# Editing an antibody Fv against an ABM domain-containing protein

The target is an ABM domain-containing protein: MKIHLTVILKSKLDNIELFSSKLKDLVAQSTKELACLQYDLHQDKEDSSIFIFHETWKDKAGLDNHNQQTYIKEFFAAAKTLLEVEPIVYSTSRVE

The starting Fv, numbered sequentially along each chain: VH: QVQLVQSGAEVKKPGASVKVSCKASGYTNTNYYINWVRQAPRQGLEWMGMIGRLDDETRYAQKFKDRVTMTRDTSTSTVYMELSSLRSEDTAVYYCARRSVFPFFPNTFYWGQGTLVTVSS VL: DIVMTQTPLSLSVTPGQPASISCRSSESLEDDYGDDDLYWYLHKPGQPPQLLIYLASHRESGVPDRFSGSGSGTDFTLKISRVEAEDVGVYYCMQNLQNRLTFGGGTKVEIK

Here is the predicted structure of the unmutated complex.
């Protein structure tokens, strides 16, 4: 069963450019995974510190594999000093 | 902001089961685990297990694995802990506790108010 | 499971004097982020546990600065620079490595 996630990230104001750069690297690496069906990164137009992922994964095993990747662990090790608050995560089902 | 509200106190006989609820309110859309911890009279804090918010992954302490079941109702933001085959030594205050998967922020670990379960014949 | 050994079992402290509580883990508590996954709680009867220190050394919001945590790896210390009447209760260290919580046995702190 596919997994649909919407992830909202808020960077510290001083770190927007650096955080954006790291998120772009994350997209480049995540989209190489066979189980990654969607990995779209958006930035809020009014609050540029807010970034939103729309993700679709083939199945739970694929998402679990993603979360175990070294580049994901490295991202979150760096992100702990760049983020203003903990990430928000919605796990969703398509309504229509 | 985040509050965990547990169901009320219960009195049970040995051999029965108890099902304690833990309802999250307020801002709850982070990636977290709900843990269950109990304290028997004159005892320390004892971890029973946990359930994940996003994947319903459960992990039980070895002591309880054959008697405990944790479930989640996403529509009501409620987690349940059911303990079966109750004994008098299961008399305790049972706490649910929310823990973020990202522990490097303040205010990412919250506790419910506790539920007293008394097991007596 | 990671075993947490906490000493002393109890302290009787004159108000205004310092207190120190030790916690030793059977394994290193360093996590994948390079932090020590060690927490200090104060538990008072009739109340849920109150988080004091997260990740070994970081004070939770609203916790007085007379509380400090230190240590790394397997050896950790909670210090109270000047014990006040409101600090009475049972203190626990806790680890959360690999999403399995274990607690120290507790240290009861009382005022003389």
């Amino acid at each position: 069963m596919k997994i649909h996630l919407t992830v909202i990230l808020k960077s510290k104001l001083d770190n927007i450019e650096l955080f954006s750069s790291k998120l772009k690297d994350l997209v480049a690496q995540s989209t190489k995974e066979l189980a990654c069906l969607q990995y779209d990164l958006h930035q809020d137009k009014e609050d540029s510190s807010i970034f939103i992922f729309h993700e679709t994964w083939k199945d739970k095993a694929g998402l679990d594999n993603h979360n175990q990747q070294t580049y994901i662990k490295e991202f979150f090790a760096a992100a702990k000093t760049l983020l203003e608050v903990e990430p928000i995560v919605y796990s969703t089902s398509r309504v229509e | 902001q985040v509050q965990l509200v547990q169901s009320g106190a219960e009195v049970k006989k040995p051999g029965a089961s108890v099902k304690v609820s833990c309802k999250a309110s307020g801002y709850t859309n982070t990636n977290y685990y709900i843990n269950w911890v109990r304290q028997a009279p004159r005892q320390g804090l004892e971890w029973m297990g946990m359930i994940g918010r996003l994947d319903d992954e459960t992990r039980y302490a070895q002591k309880f694995k054959d008697r405990v079941t944790m479930t989640r109702d996403t529509s009501t933001s409620t987690v349940y802990m059911e303990l079966s085959s109750l004994r008098s030594e299961d008399t305790a205050v049972y706490y649910c506790a929310r823990r973020s998967v990202f522990p490097f922020f303040p205010n990412t670990f919250y506790w419910g108010q506790g539920t007293l379960v008394t097991v007596s014949s | 499971d990671i075993v947490m050994t906490q000493t002393p079992l109890s302290l009787s402290v004159t108000p205004g004097q310092p207190a120190s509580i030790s916690c030793r883990s059977s394994e290193s508590l360093e996590d994948d982020y390079g932090d020590d996954d060690l927490y200090w709680y104060l538990h008072k009867p009739g109340q849920p546990p109150q988080l004091l220190i997260y990740l070994a050394s970081h004070r939770e919001s609203g916790v007085p600065d007379r509380f400090s945590g230190s240590g790394s790896g397997t050896d950790f210390t909670l210090k109270i620079s000047r014990v006040e009447a409101e600090d009475v209760g049972v203190y626990y260290c806790m680890q959360n490595l690999q999403n399995r919580l274990t607690f120290g046995g507790g240290t009861k702190v009382e005022i003389k």

All structures and binding effects here are computed rather than measured, so they may be mistaken.

## The heavy CDR3 loop

Step 1, heavy R99Q + F105W, is predicted to improve binding. Heavy F105 lies against target L83, V85 and E86, and the larger tryptophan keeps these contacts while reaching P87. Nearby, heavy F104 gains target F76, L83 and P87, although heavy F102 leaves F76 and heavy D55 loses its salt bridge to target K60. Fuller coverage of a mostly nonpolar patch is a plausible cause. Heavy position 99 has no lasting contact before or after, but may contribute indirectly. Both edits carry forward into the incumbent, the best design so far.

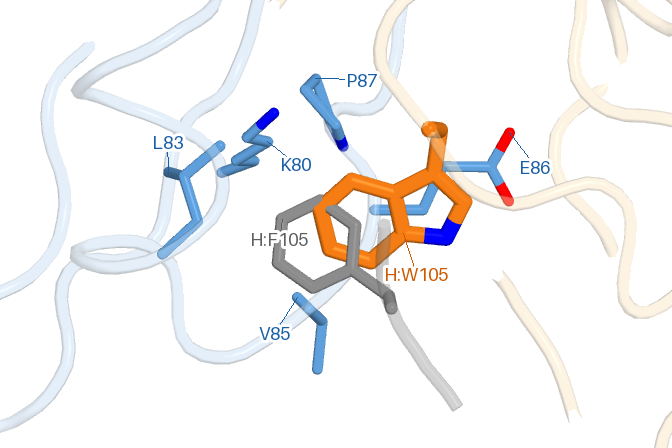
Heavy F105W is shown by target L83, V85, E86 and P87, with the old side chain gray, the new one orange and target residues blue. Dashes in these pictures mark polar contacts in a single prediction; the text follows the consensus of the predictions, so the two can differ.

Step 2 combines heavy S100L with light D32S + R100L, and the modelled interaction gets much weaker. In the incumbent, heavy S100 hydrogen-bonds to target E86, light D32 forms a salt bridge with target K73, and light R100 has no stable partner on the target. The variant cannot be placed reliably, but leucine lacks the hydroxyl and serine lacks the charge that those pairings use. The edits are dropped.

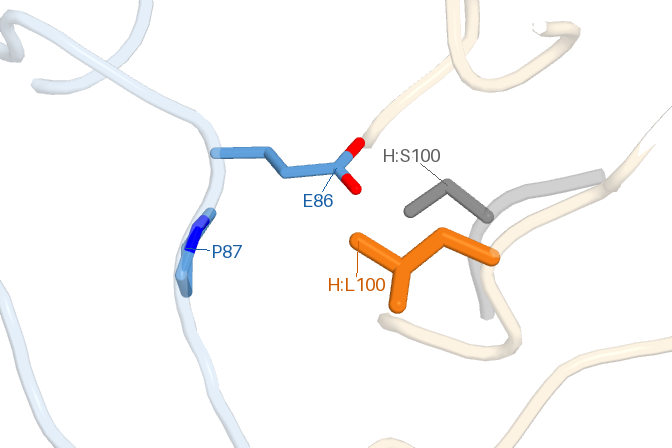
Heavy S100L is shown with target E86 and P87.

Heavy V101L + W105H, step 3, is predicted to impair binding severely. Heavy V101 only grazes target E86 and V89, whereas heavy W105 spreads across the target loop from L83 to P87. Histidine is smaller and more polar, so it probably covers that surface poorly. With no dependable structure, the leucine cannot be cleared either, and the incumbent stays.

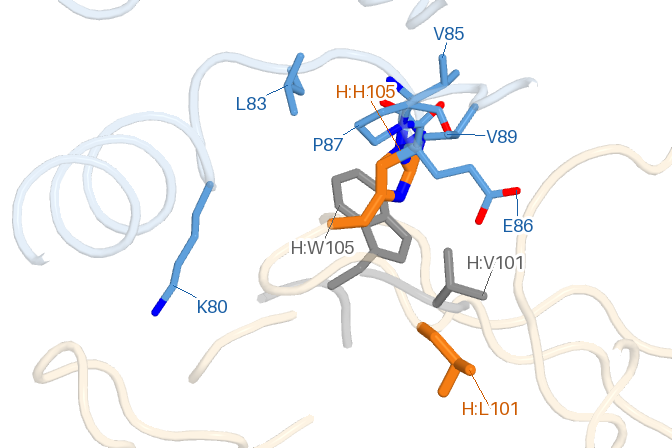
Heavy V101L + W105H appears beside target L83, V85, E86, P87 and V89.

In step 4, heavy N31D + F104R makes the modelled interaction far weaker and is discarded. Heavy N31 rests on target V89, and heavy F104 sits among target F76, K80, L83 and P87. The new arrangement is uncertain, but both edits bring charge to largely nonpolar contacts, where shedding water is costly. Arginine might also repel target K80.

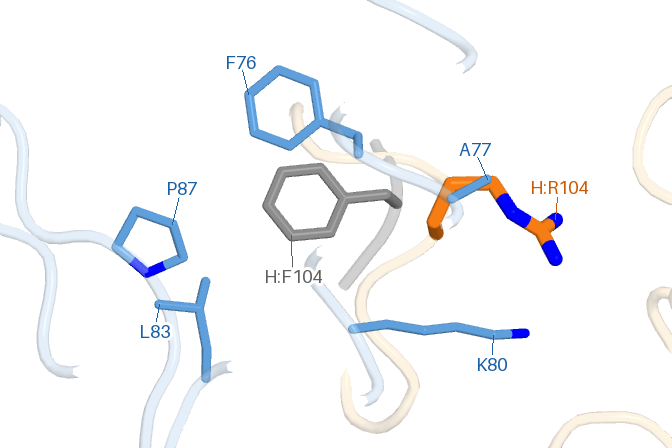
Heavy F104R is drawn with target F76, K80, L83 and P87.

## Aromatic rings near the target helix

Step 5 pairs heavy F102G with light Y33H + G34E and is predicted to impair binding greatly. In the incumbent, heavy F102 covers target P87 and V89. Light Y33 lies along the target helix at K73, F76 and A77, with a backbone hydrogen bond to K80, while light G34 makes no persistent contact. Deleting one ring and shrinking another likely costs buried surface, though there is no trustworthy model to confirm it. None of the edits is kept.

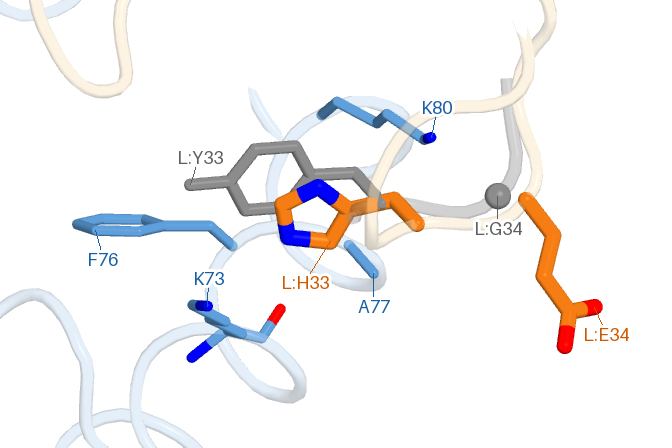
Light Y33H + G34E is shown with target K73, F76, A77 and K80.

With heavy F104W + N107V in step 6, predicted binding is essentially unchanged. Tryptophan meets the same target residues as phenylalanine (F76, K80, L83 and P87), and heavy position 107 holds no contact in either form. Elsewhere, packing is lost between heavy N31 and target V89, heavy W105 and target P87, and light D32 and target K73. The site seems to have room for a larger ring, but without a net gain the incumbent stands.

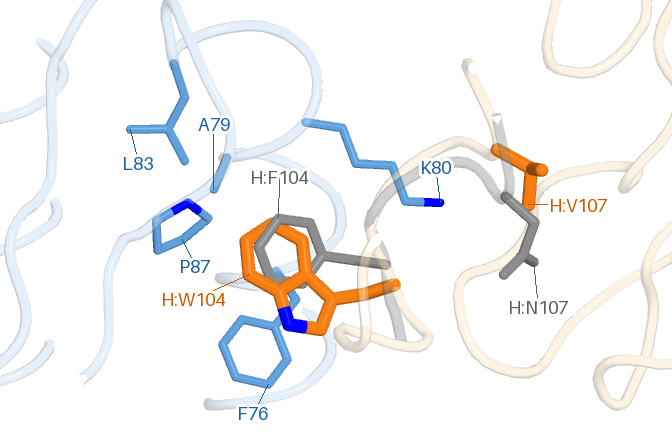
Heavy F104W + N107V appears with target F76, A79, K80, L83 and P87.

## Around target E86 and the adjoining strand

The modelled interaction gets much weaker in step 7, heavy T30F + R98Y + W105R. Beforehand, heavy T30 brushes target V89 and Y90, heavy R98 forms a salt bridge with target E86, and heavy W105 covers the target loop. The variant has no reliable placement and is set aside. As in step 3, a polar replacement for the tryptophan is a reasonable suspect, although the lost salt bridge or the added phenylalanine could also matter.

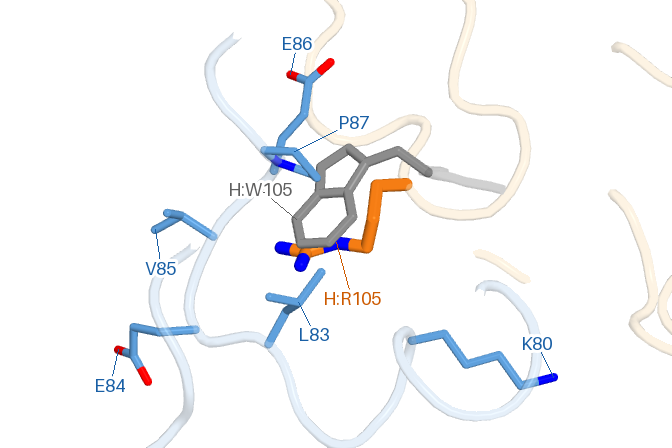
Heavy W105R is drawn by target K80 and the stretch from L83 to P87.

Step 8, heavy S100F + V101A with light D32S, is predicted to impair binding sharply and is not retained. Heavy V101 has little contact to lose. The other edits remove the hydroxyl that bonds to target E86 and the charge that pairs with target K73. The bound geometry is unresolved, and because step 2 alters these same two positions, their effects cannot be separated.

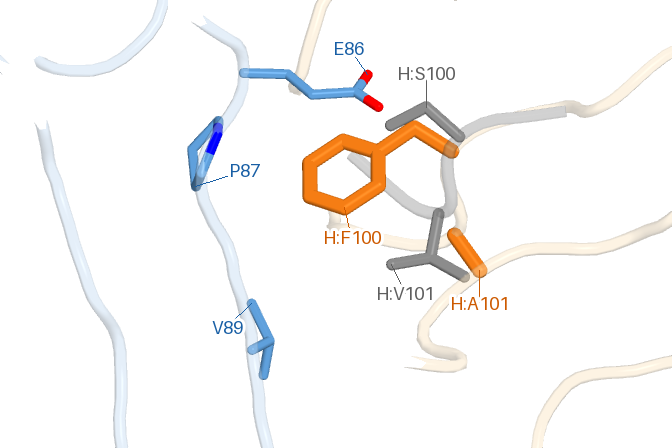
Heavy S100F + V101A is shown beside target E86, P87 and V89.

Heavy N29F + V101A, step 9, leaves the modelled interaction about as strong as before. Heavy N29 hydrogen-bonds to the backbone of target P87 and touches I88, whereas neither new side chain settles against the target. Heavy F104 also loses target L83, and heavy W105 loses P87. In return, heavy Y32 gains packing and a hydrogen bond with target E86, which may offset the losses. Both edited positions appear to have some latitude, but the incumbent remains.

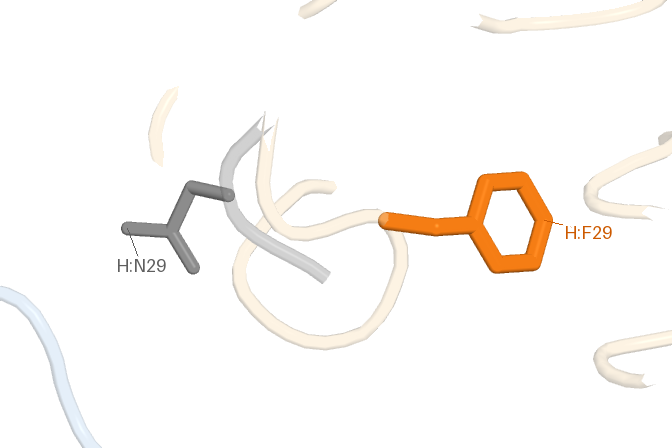
Heavy N29F is shown with no target residue near enough to draw.

Step 10, heavy R98Y + F104W with light D31N, is predicted to improve binding. Heavy Y98 replaces the salt bridge to target E86 with a hydrogen bond and packing against the same residue. Heavy W104 retains target F76, K80, L83 and P87, and light position 31 has no regular contact either way. Heavy P106 now meets target K80, while heavy N31 loses target V89 and heavy W105 loses P87.

Tyrosine can both bond to a carboxylate and shelter the carbon chain behind it, which may suit E86. Since heavy F104W brings no net gain alongside N107V in step 6, the tyrosine is an attractive explanation, but no variant isolates it. All three edits enter the new incumbent.

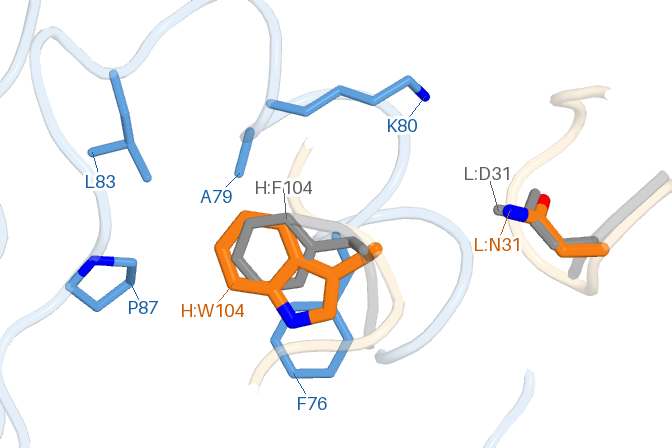
Heavy F104W and light D31N appear with target F76, A79, K80, L83 and P87.

## Heavy S100 and the target loop

In step 11, heavy S100Y with light L101V makes the modelled interaction far weaker. Heavy S100 now only skims target E86, whereas tyrosine presses against E86 and P87 and hydrogen-bonds to the P87 backbone. Heavy W105 also regains P87, and light position 101 stays out of the interface. However, target K80 loses both its packing with heavy P106 and its hydrogen bond to the light Y33 backbone. Extra bulk may win local contacts while disturbing the wider fit. The incumbent is retained.

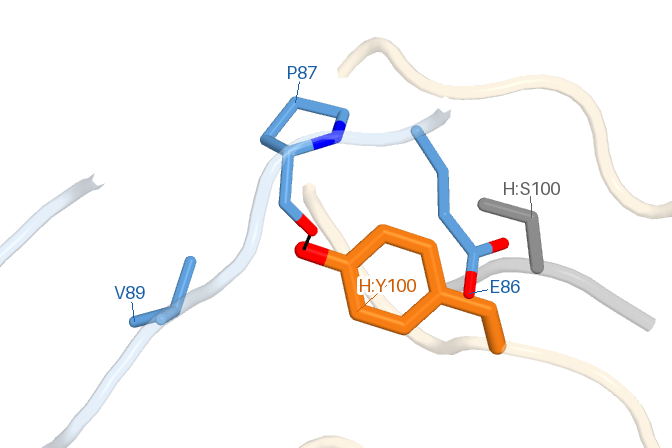
Heavy S100Y is drawn with target E86, P87 and V89.

Heavy T28I + S100Y + V101A, step 12, is predicted to impair binding heavily and is dropped. In the incumbent, heavy T28 has only glancing contact with target I88, and heavy V101 no longer engages the target. Such sparse contacts do not explain the loss, and the variant's position is uncertain. Crowding at heavy position 100 is one possibility.

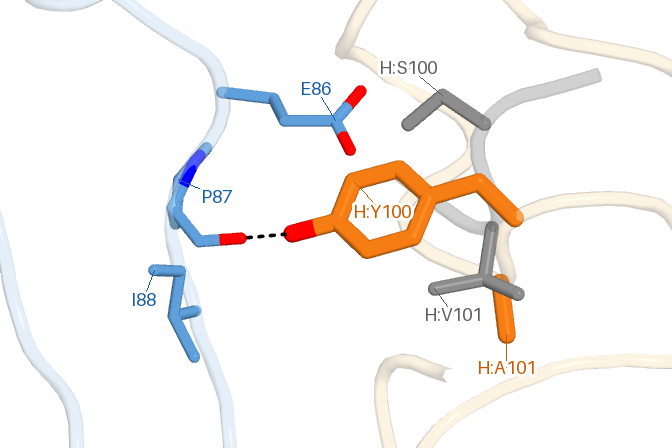
Heavy S100Y + V101A is shown by target E86, P87 and I88.

Step 13 tries just heavy T28I + S100Y, and the modelled interaction again gets much weaker than the incumbent's. Heavy V101A is therefore not needed for the loss. No credible structure shows what replaces the faint contacts with target I88 and E86. The isoleucine may contribute, but leucine, phenylalanine and tyrosine at heavy position 100 all accompany large losses, suggesting that the site suits a small residue. Neither edit is kept.

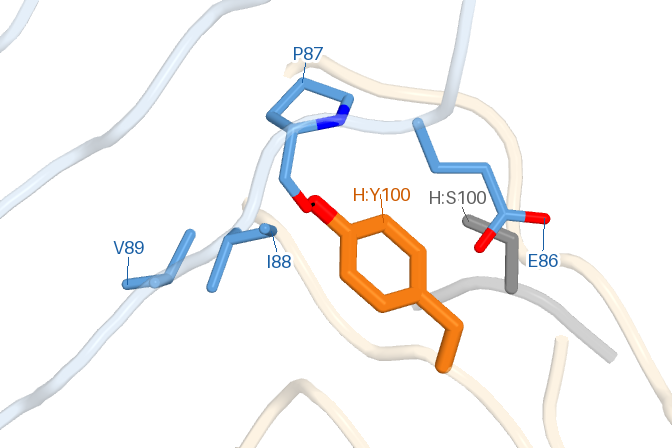
Heavy S100Y appears beside target E86, P87, I88 and V89.

Step 14, heavy S100Y + F102Y, is predicted to impair binding by a wide margin. Heavy Y100 makes the same contacts as in step 11, and heavy Y102 adds target F76 to its existing partners, P87 and V89. The antibody shifts, bringing heavy P103 to target N67 and heavy W104 to N67 and I72. It gives up the hydrogen bonds from heavy N29 to target P87 and heavy Y98 to target E86, along with heavy W104's contact with target K80. The new contacts apparently fail to repay these losses, and the incumbent holds.

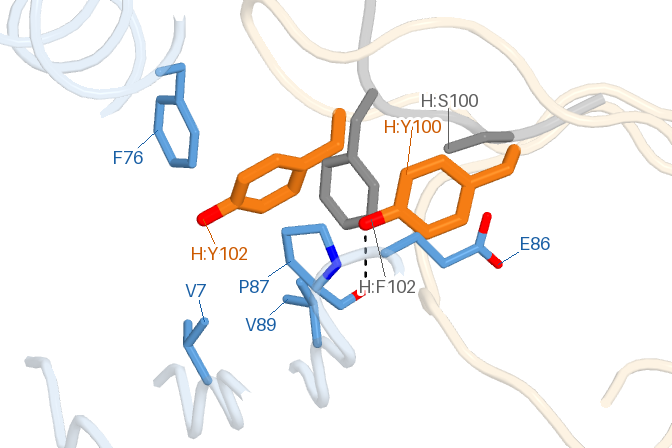
Heavy S100Y + F102Y is drawn with target V7, F76, E86, P87 and V89.

## Polar contacts of the CDR1 loops

With heavy N29D and light D35N in step 15, the modelled interaction gets far weaker. Light D35 forms a salt bridge with target K80, which neutral asparagine cannot preserve. Heavy N29 hydrogen-bonds to the backbone of target P87, and a charged aspartate side chain cannot donate to that carbonyl. The variant cannot be positioned with confidence. Since step 9 tolerates losing the asparagine, the changes in charge are likelier causes than that bond alone. Both edits are discarded.

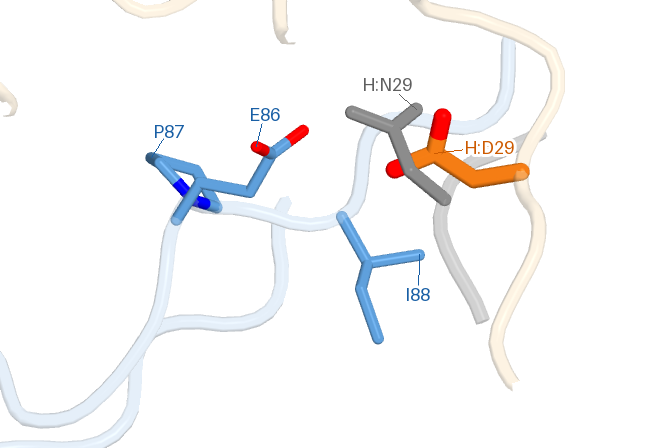
Heavy N29D is shown with target E86, P87 and I88.

## The whole interface

The best design is the incumbent from step 10, carrying heavy R98Y + R99Q + F104W + F105W and light D31N. It is predicted to bind far better than the starting Fv, with moderate confidence in the modelled interface.

Its sequence: VH: QVQLVQSGAEVKKPGASVKVSCKASGYTNTNYYINWVRQAPRQGLEWMGMIGRLDDETRYAQKFKDRVTMTRDTSTSTVYMELSSLRSEDTAVYYCAYQSVFPWWPNTFYWGQGTLVTVSS VL: DIVMTQTPLSLSVTPGQPASISCRSSESLENDYGDDDLYWYLHKPGQPPQLLIYLASHRESGVPDRFSGSGSGTDFTLKISRVEAEDVGVYYCMQNLQNRLTFGGGTKVEIK

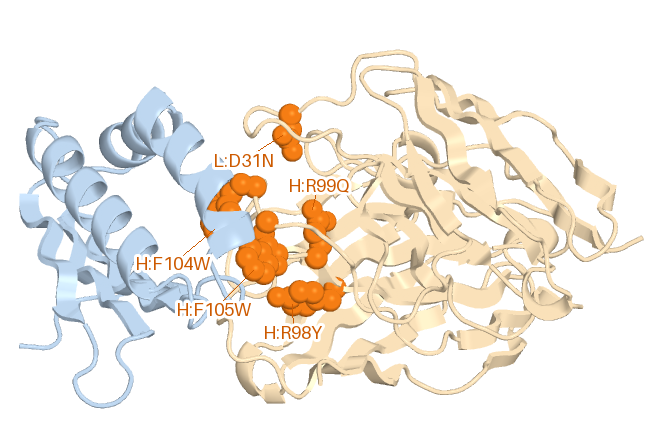
The final complex shows the target in pale blue and the binder in pale orange, with side chains that differ from the start as orange spheres.

The predictions favor aromatic coverage of the target's nonpolar surface: heavy W104 against F76, K80, L83 and P87, heavy W105 against K80, L83, V85 and E86, and heavy F102 against P87 and V89. Around these rings, they favor matched polar partners. Target E86 takes a hydrogen bond from heavy Y98, while target K80 is held by acidic light D35, the light Y33 backbone and heavy P106. The light Y33 ring covers target F76, and heavy N29 supplies a seemingly replaceable bond to the target P87 backbone.

Because every step combines edits, the cautions are inferences. The predictions favor keeping heavy position 100 small, and avoiding polar or charged replacements for heavy W104 and W105, loss of ring surface at heavy F102 and light Y33, an acid at heavy position 29, and removal of the light chain charges facing target K73 and K80.